# Designing a minibinder for a bacterial rhodanese-like protein

The target is a bacterial protein containing a rhodanese-like domain. Its site is mostly helical, with a hydrophobic patch beside a cluster of arginines.

Target sequence, possibly one domain of the protein: LHKPTDDPVLDVRRREEFERSHNAVAVNIPVNELMGRMDEVPAARLWVHCASGYRSAVAASLLQRDGHDVVHVDANFRELKKSGLPMA

Starting binder, 66 residues: QSEFEQVLFSNLSVLKDPKRAERFRRMFTRSYRLIANGKASELSEIERDDFEDLYDLGLKLVAAAN

Predicted structure:
């Protein structure tokens, strides 16, 4: 799975999880807030991840239902770090 | 759990893959049972976050359907 460098990244973990460590370019919208915050989601093709893959799987489904072009990252957060993505 | 689970799982396209859906259902059921029996401490922090956030989302989906 290869991510073009300019696609936006959505992290659907809790704010506290995001603040501890996150992909440097990711935007955070916790999955349980997503239905009310759809207007904040980038319109472009979107990469979605979380810690273990469960929350991001549901988030991807909601985003696809709302009409977004979504790539679900079925890897846990640790594996994303190993892929060389910049972190903050 | 039955209506809640139906709303959460039956309308979400990513869960149409039988293998992913089965893993998801097992995680959710296990987490629910542990919490209901006062054993939430047996879940990791990530496992509790997974369940609680998805449960809260499920409540919102049920409310929106009504």
């Amino acid at each position: 799975l290869h991510k073009p460098t300019d696609d936006p990244v959505l992290d659907v973990r809790r704010r506290e999880e995001f603040e501890r460590s996150h992909n440097a370019v990711a935007v955070n919208i916790p999955v349980n807030e997503l239905m009310g915050r759809m207007d904040e989601v980038p319109a472009a093709r979107l990469w979605v991840h979380c810690a273990s893959g469960y929350r991001s799987a549901v988030a991807a489904s909601l985003l696809q239902r709302d009409g977004h072009d979504v790539v679900h990252v079925d890897a846990n957060f640790r594996e994303l770090k190993k892929s060389g993505l910049p972190m903050a | 759990q039955s209506e809640f689970e139906q709303v959460l799982f039956s309308n979400l396209s990513v869960l149409k893959d039988p293998k992913r859906a089965e893993r998801f259902r097992r995680m959710f059921t296990r987490s629910y049972r542990l919490i209901a029996n006062g054993k939430a401490s047996e879940l990791s922090e990530i496992e509790r976050d997974d369940f609680e956030d998805l449960y809260d989302l499920g409540l919102k989906l049920v409310a929106a359907a009504n």

The patch includes target M35, Y54, V58 and L62, and all three binder helices contribute to covering it. Acidic residues on helix 3 meet target R14, R20 and R55. Every structure here is predicted, and every binding outcome is computed rather than measured. Each mutant is made from the working design, the best so far, and compared with it.

## E52D+L54F

Q: What happens when helix 3 takes a shorter acid and an aromatic ring?

A: With E52D+L54F, computed binding goes down. D52 keeps the salt bridge to target R14, but where L54 touches target Y54, R55 and V58, F54 reaches only V58. A poorly fitting ring is a plausible cause, though the mutations are not separated.

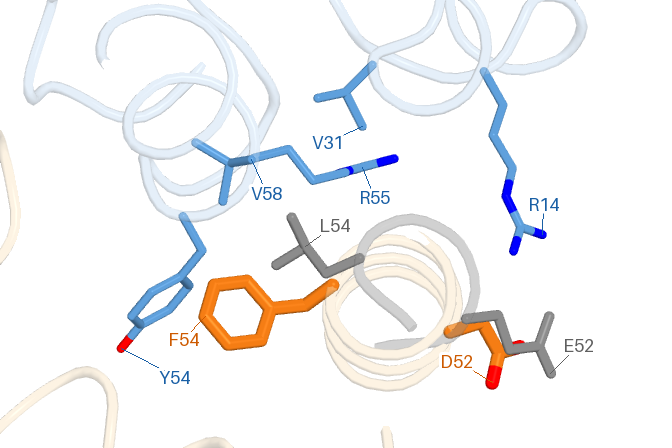
E52D+L54F near target R14, Y54, R55 and V58, with old side chains gray, new ones orange and target residues blue. Each close-up shows one of several predicted models, with close polar atoms joined by dashes; only those that persist from model to model count as bonds in the text.

## L12A+R20K

Q: What comes of trimming a helix 1 leucine and exchanging a helix 2 arginine for lysine?

A: L12A+R20K is a better predicted binder and becomes the working design. L12 lies against target V58, S61 and L62, whereas A12 only grazes V58. K20 preserves the salt bridge to target D74. The backbone hydrogen bond to target S61 passes from binder V14 to N11, suggesting that helix 1 resettles, but neither mutation can take sole credit.

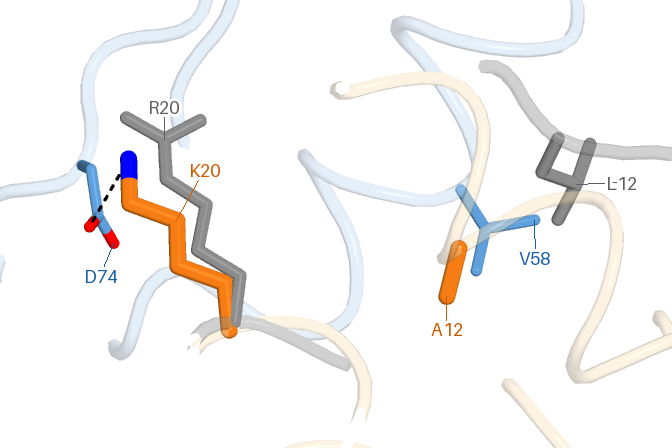
L12A+R20K near target V58 and D74, with the old binder overlaid on the new pose.

## K39R

Q: Does the choice of positive side chain matter in a binder loop?

A: K39R leaves computed binding about the same and is not kept. Neither residue makes a lasting contact with the target.

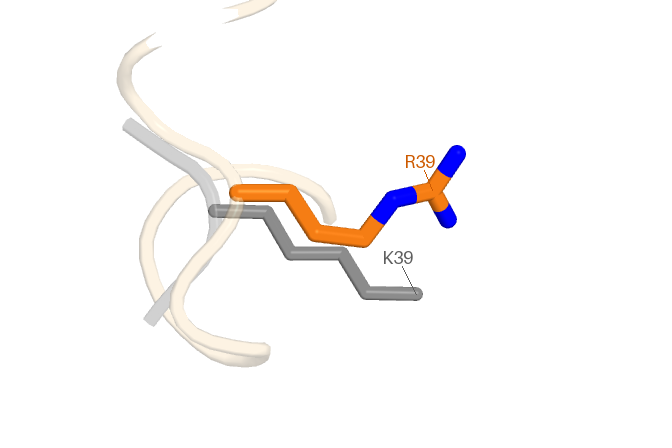
K39R, with no target residue close enough to draw.

## K19R+K39R

Q: What if the same exchange is also made in helix 2?

A: K19R+K39R makes little difference to predicted binding, so both lysines stay. The charges are conserved, and neither position steadily engages the target before or after.

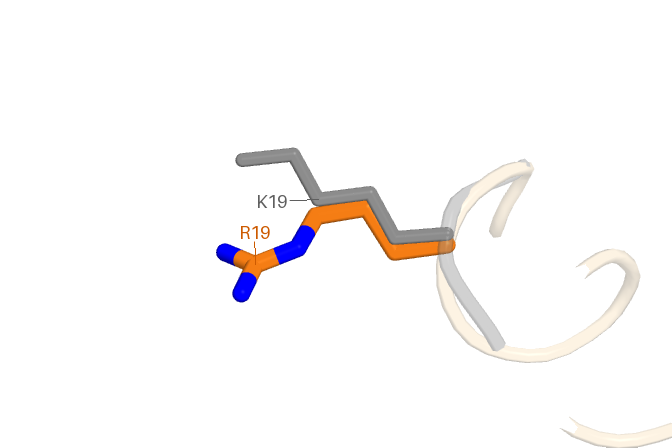
K19R, with no target residue within drawing range.

## E52L

Q: How does leucine fare in place of a helix 3 glutamate?

A: Computed binding holds level with E52L, which is set aside. The salt bridge to target R14 gives way to a glancing contact. That bridge appears dispensable, perhaps because binder D49 and D53 also pair with this arginine.

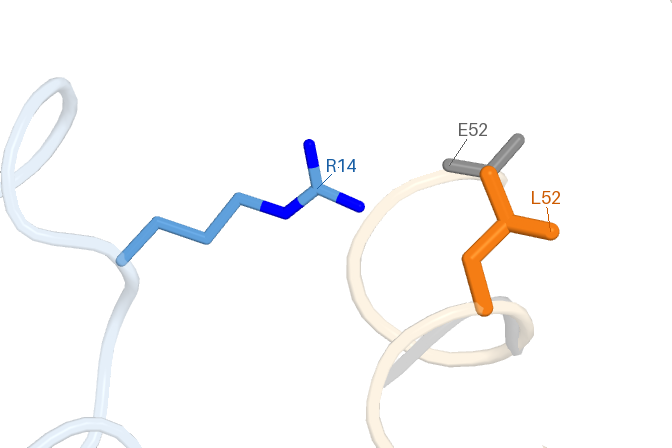
E52L beside target R14.

## P18G+K20R

Q: What follows when helix 2 trades proline for glycine and regains its arginine?

A: P18G+K20R is a comparable predicted binder and is not adopted. Position 18 has no steady target contact either way. Binder R20 keeps the salt bridge to target D74 and also rests against it, while binder V14 gains contacts with target S61 and H72. These additions bring no evident benefit.

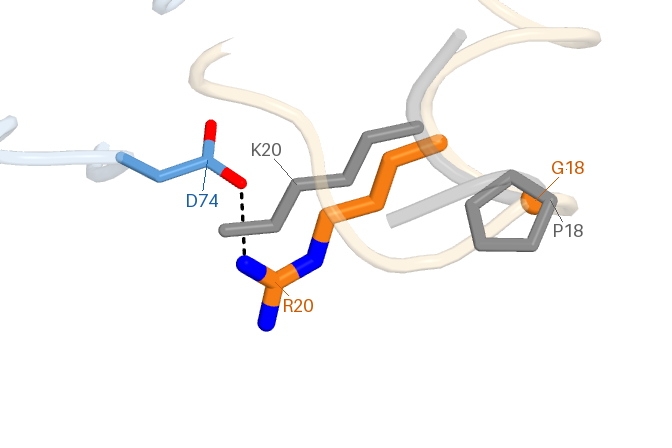
P18G+K20R, shown with target D74.

## E52R+L61F

Q: How does helix 3 respond to a charge reversal and a larger hydrophobic residue?

A: E52R+L61F is a poorer predicted binder. The salt bridge to target R14 is replaced by two neighboring positive charges. F61 keeps contact with target M35 and adds L62, while binder L57 loses M35. Repulsion may be responsible, but so may the rearranged packing.

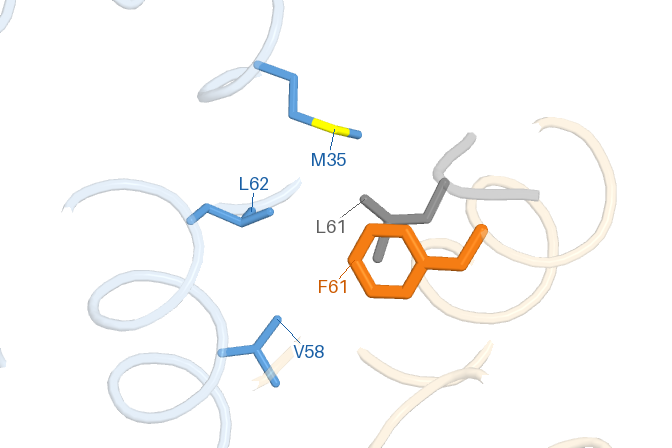
L61F near target M35, V58 and L62.

## R23P+F24Y

Q: What do a proline and a tyrosine do side by side in helix 2?

A: Computed binding goes down with R23P+F24Y. R23 brushes target Y54 and D74, while P23 has no steady partner. The ring at binder position 24 stays on target Y54 but trades V58 for A57, and binder K20 loses its salt bridge to target D74. Proline may strain the helix, although this pair cannot establish that.

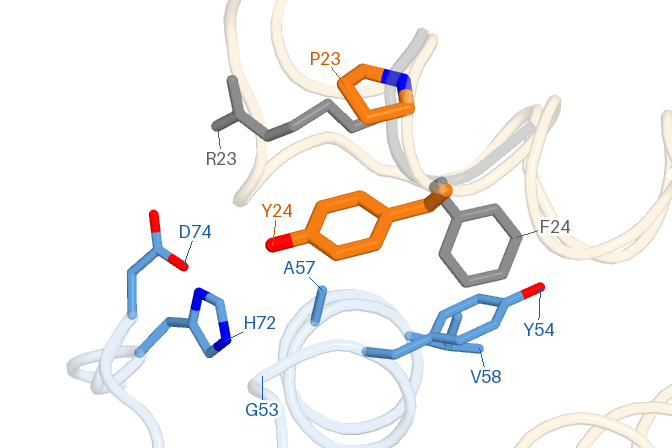
R23P+F24Y near target Y54, A57, V58 and D74.

## F24Y

Q: What does the tyrosine do alone?

A: F24Y also gives a poorer predicted binder, so F24 stays. Y24 gains hydrogen bonds to target D74 and the backbone of target G53, yet both it and binder L57 lose contact with target V58, as in the previous mutant. The new bonds may not repay the cost of burying a hydroxyl and disturbing hydrophobic packing.

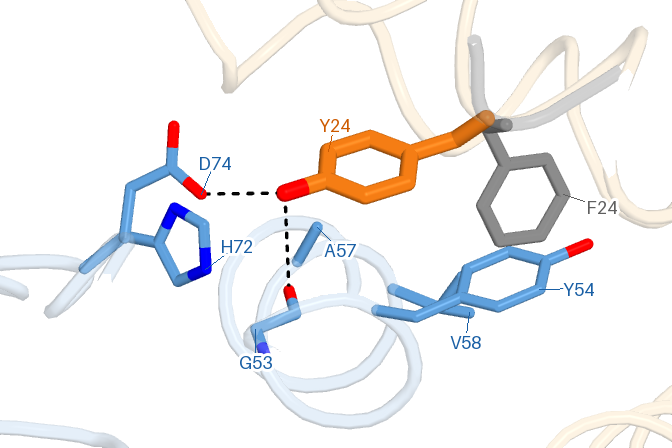
F24Y near target G53, Y54, A57, V58 and D74.

## N11V

Q: What is the effect of replacing a helix 1 asparagine with valine?

A: Computed binding goes up sharply, and N11V joins the working design. N11 hydrogen-bonds to target R65 and, through a backbone bond, S61; V11 instead sits against target V58. Binder L15 also reaches V58, and binder V14 reaches target L62.

Helix 1 and the adjoining loop seem to settle more fully onto the hydrophobic patch, where nonpolar side chains can exclude water. This apparently outweighs the loss of binder F24's contacts with target Y54 and V58, and of binder K20's salt bridge.

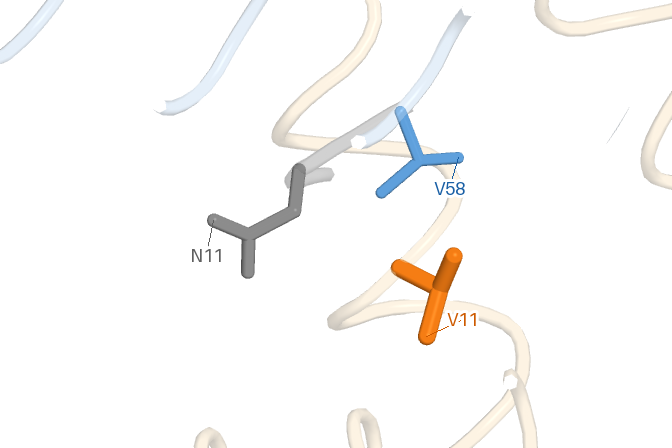
N11V beside target V58, with the old binder overlaid on the new pose.

## R23N

Q: Does a shorter, neutral residue at position 23 of helix 2 change anything?

A: R23N has little effect on computed binding and is not retained. Arginine only skims target Y54 and D74, and asparagine skims Y54, so little seems to be at stake.

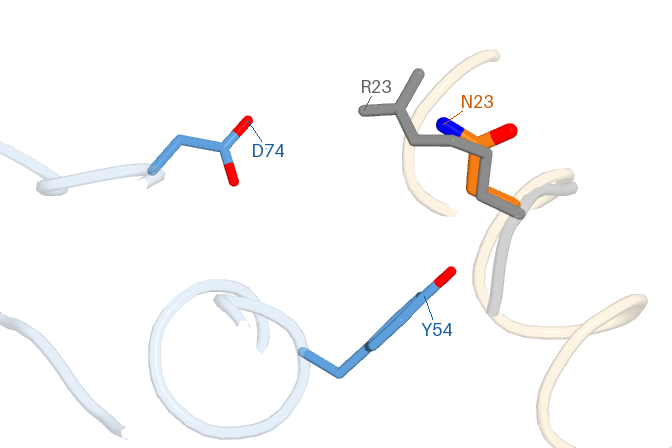
R23N near target Y54 and D74.

## V14E

Q: What happens when a helix 1 valine becomes acidic?

A: V14E is about as good a predicted binder, and valine stays. V14 touches target S61 and L62. E14 touches target V58, hydrogen-bonds to S61 and forms a salt bridge with R65, while binder K20 regains target D74. The cost of stripping water from glutamate, or some lost helix 3 packing, may offset these gains.

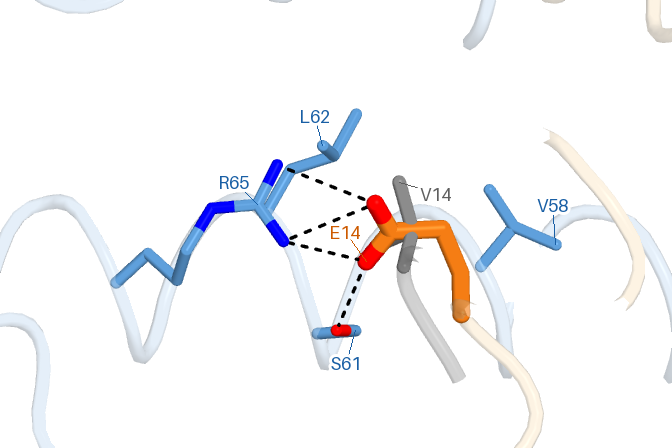
V14E among target V58, S61, L62 and R65.

## D49Y

Q: How does tyrosine compare with aspartate at position 49 of helix 3?

A: Computed binding is essentially unchanged by D49Y, which is not kept. Both side chains lie against target R14 and E17. Tyrosine gives up the salt bridge to R14 but also removes a negative charge near E17, so the effects may cancel.

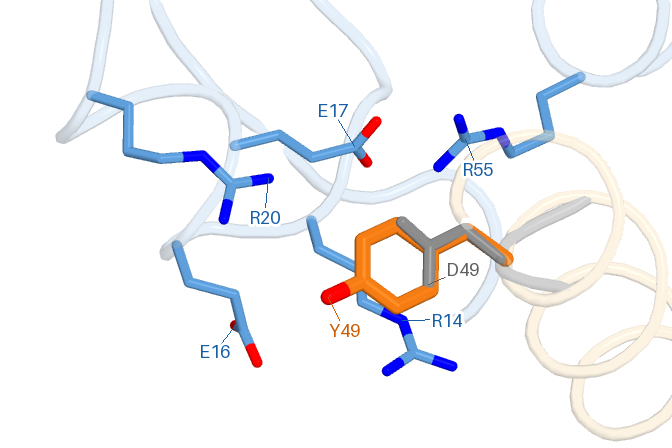
D49Y near target R14, E16, E17, R20 and R55.

## D50L+L54S

Q: What if helix 3 turns nonpolar at position 50 and polar at position 54?

A: D50L+L54S is a far poorer predicted binder. L50 still touches target Y54 but loses aspartate's hydrogen bond to target S52 and salt bridge to R55. L54 nestles among target V31, Y54, R55 and V58, whereas the small S54 holds none of them. Binder V11 also loses target V58. The pair probably removes both a polar and a hydrophobic anchor, though their shares of the loss are unknown.

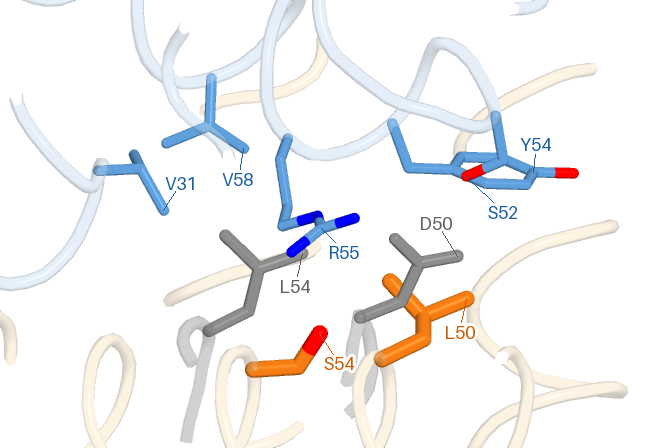
D50L+L54S near target V31, S52, Y54, R55 and V58.

## E52W

Q: What does a bulky tryptophan do at position 52 of helix 3?

A: E52W leaves predicted binding about where it is, so glutamate remains. Like leucine, tryptophan gives up the salt bridge and hardly meets target R14, suggesting a peripheral position with room to spare.

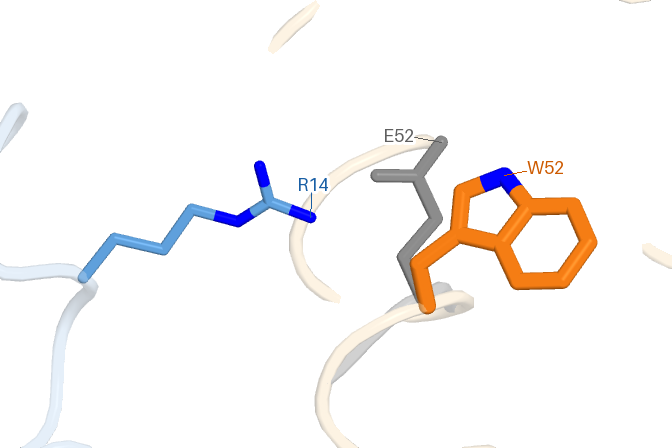
E52W beside target R14.

## D56E

Q: Does lengthening this helix 3 acid matter?

A: D56E yields a similar predicted binder and is passed over. Either acid touches and hydrogen-bonds to target N32. A new salt bridge between binder R23 and target D74 brings no clear advantage.

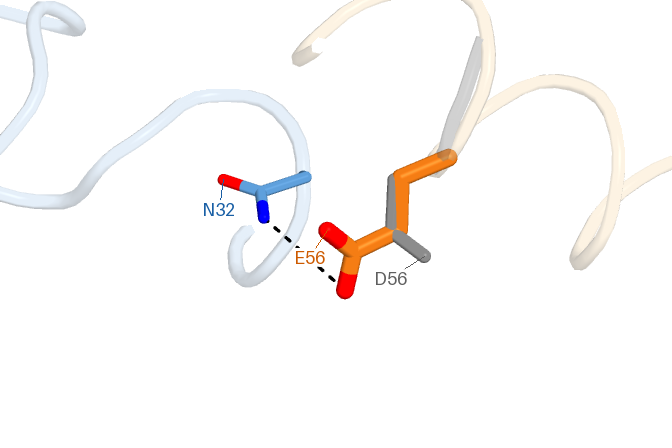
D56E beside target N32.

## D53A+D56N

Q: What results from removing two negative charges from helix 3?

A: Computed binding scarcely moves with D53A+D56N, and both aspartates stay. N56 preserves the hydrogen bond to target N32. A53 still touches target R55 but loses the salt bridges to R14 and R55. Binder E45 replaces E52 as a partner for target R14, yet the contacts do not fully explain this tolerance.

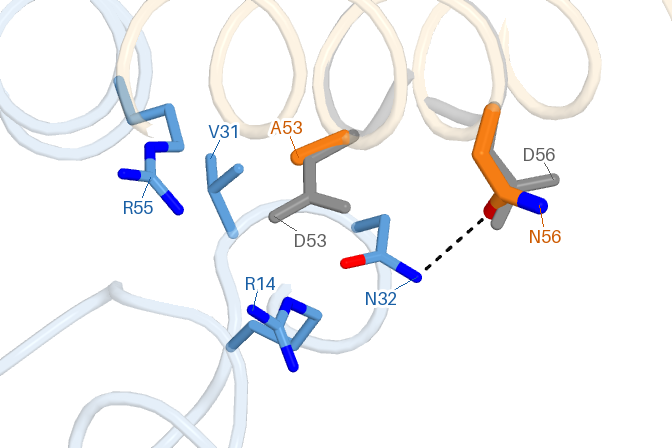
D53A+D56N near target R14, V31, N32 and R55.

## D49Y+L57F

Q: How does helix 3 fare with two new aromatic rings?

A: D49Y+L57F roughly matches the working design in predicted binding and does not replace it. Y49 again forgoes the salt bridge to target R14. F57 keeps leucine's contacts with target N32, M35 and L62 and adds V31 and V58, so the ring appears to fit without a net gain for the pair.

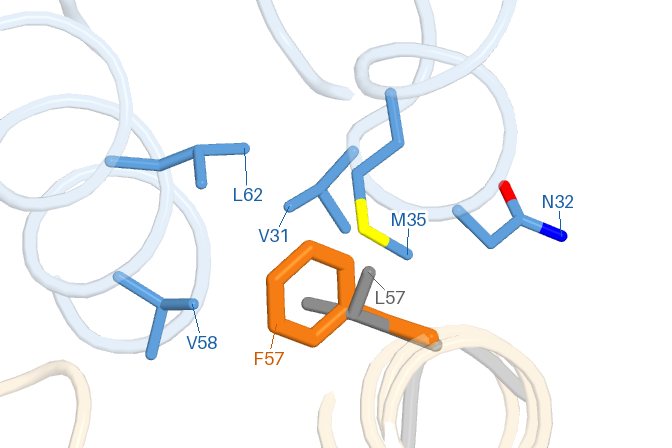
L57F among target V31, N32, M35, V58 and L62.

## K20R+D49Y

Q: What if the helix 3 tyrosine is paired with arginine in helix 2?

A: K20R+D49Y produces no clear shift in computed binding and is not adopted. Lysine's hydrogen bond to target H72 fades to a faint contact with arginine. Y49 loses the salt bridge to target R14 but hydrogen-bonds to target E16, which may compensate.

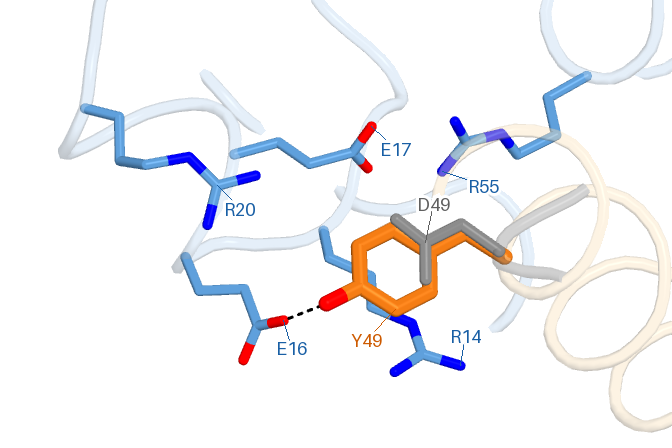
D49Y near target R14, E16, E17, R20 and R55.

## The final design and what the target wants

The best design carries N11V+L12A+R20K and is a far better predicted binder than the start, with a confidently modelled interface.

Final sequence: QSEFEQVLFSVASVLKDPKKAERFRRMFTRSYRLIANGKASELSEIERDDFEDLYDLGLKLVAAAN

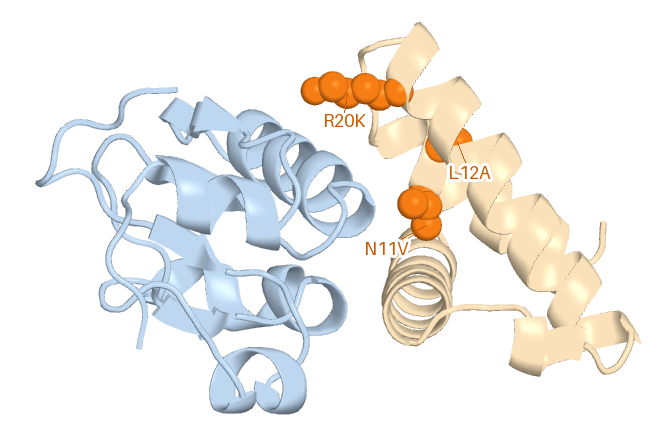
The final complex, with the target pale blue, the binder pale orange and side chains that differ from the start as orange spheres.

The predictions favor aliphatic side chains over target V58 and L62, supplied by binder V11, V14 and L15, with alanine at 12. Valine at 11 is the clearest single gain. On helix 3, they favor keeping aspartate at 50 for target S52 and R55, and leucine at 54 for target V31, Y54 and V58, although that evidence comes from paired mutations. Binder M27 adds hydrophobic cover for target Y54, as binder L57 and L61 do for target M35.

The acids at binder positions 49, 52, 53 and 56 appear replaceable by the neutral residues tried, and extra contacts alone do not ensure better predicted binding. The predictions disfavor tyrosine at 24 and the pairs E52D+L54F, E52R+L61F and, above all, D50L+L54S.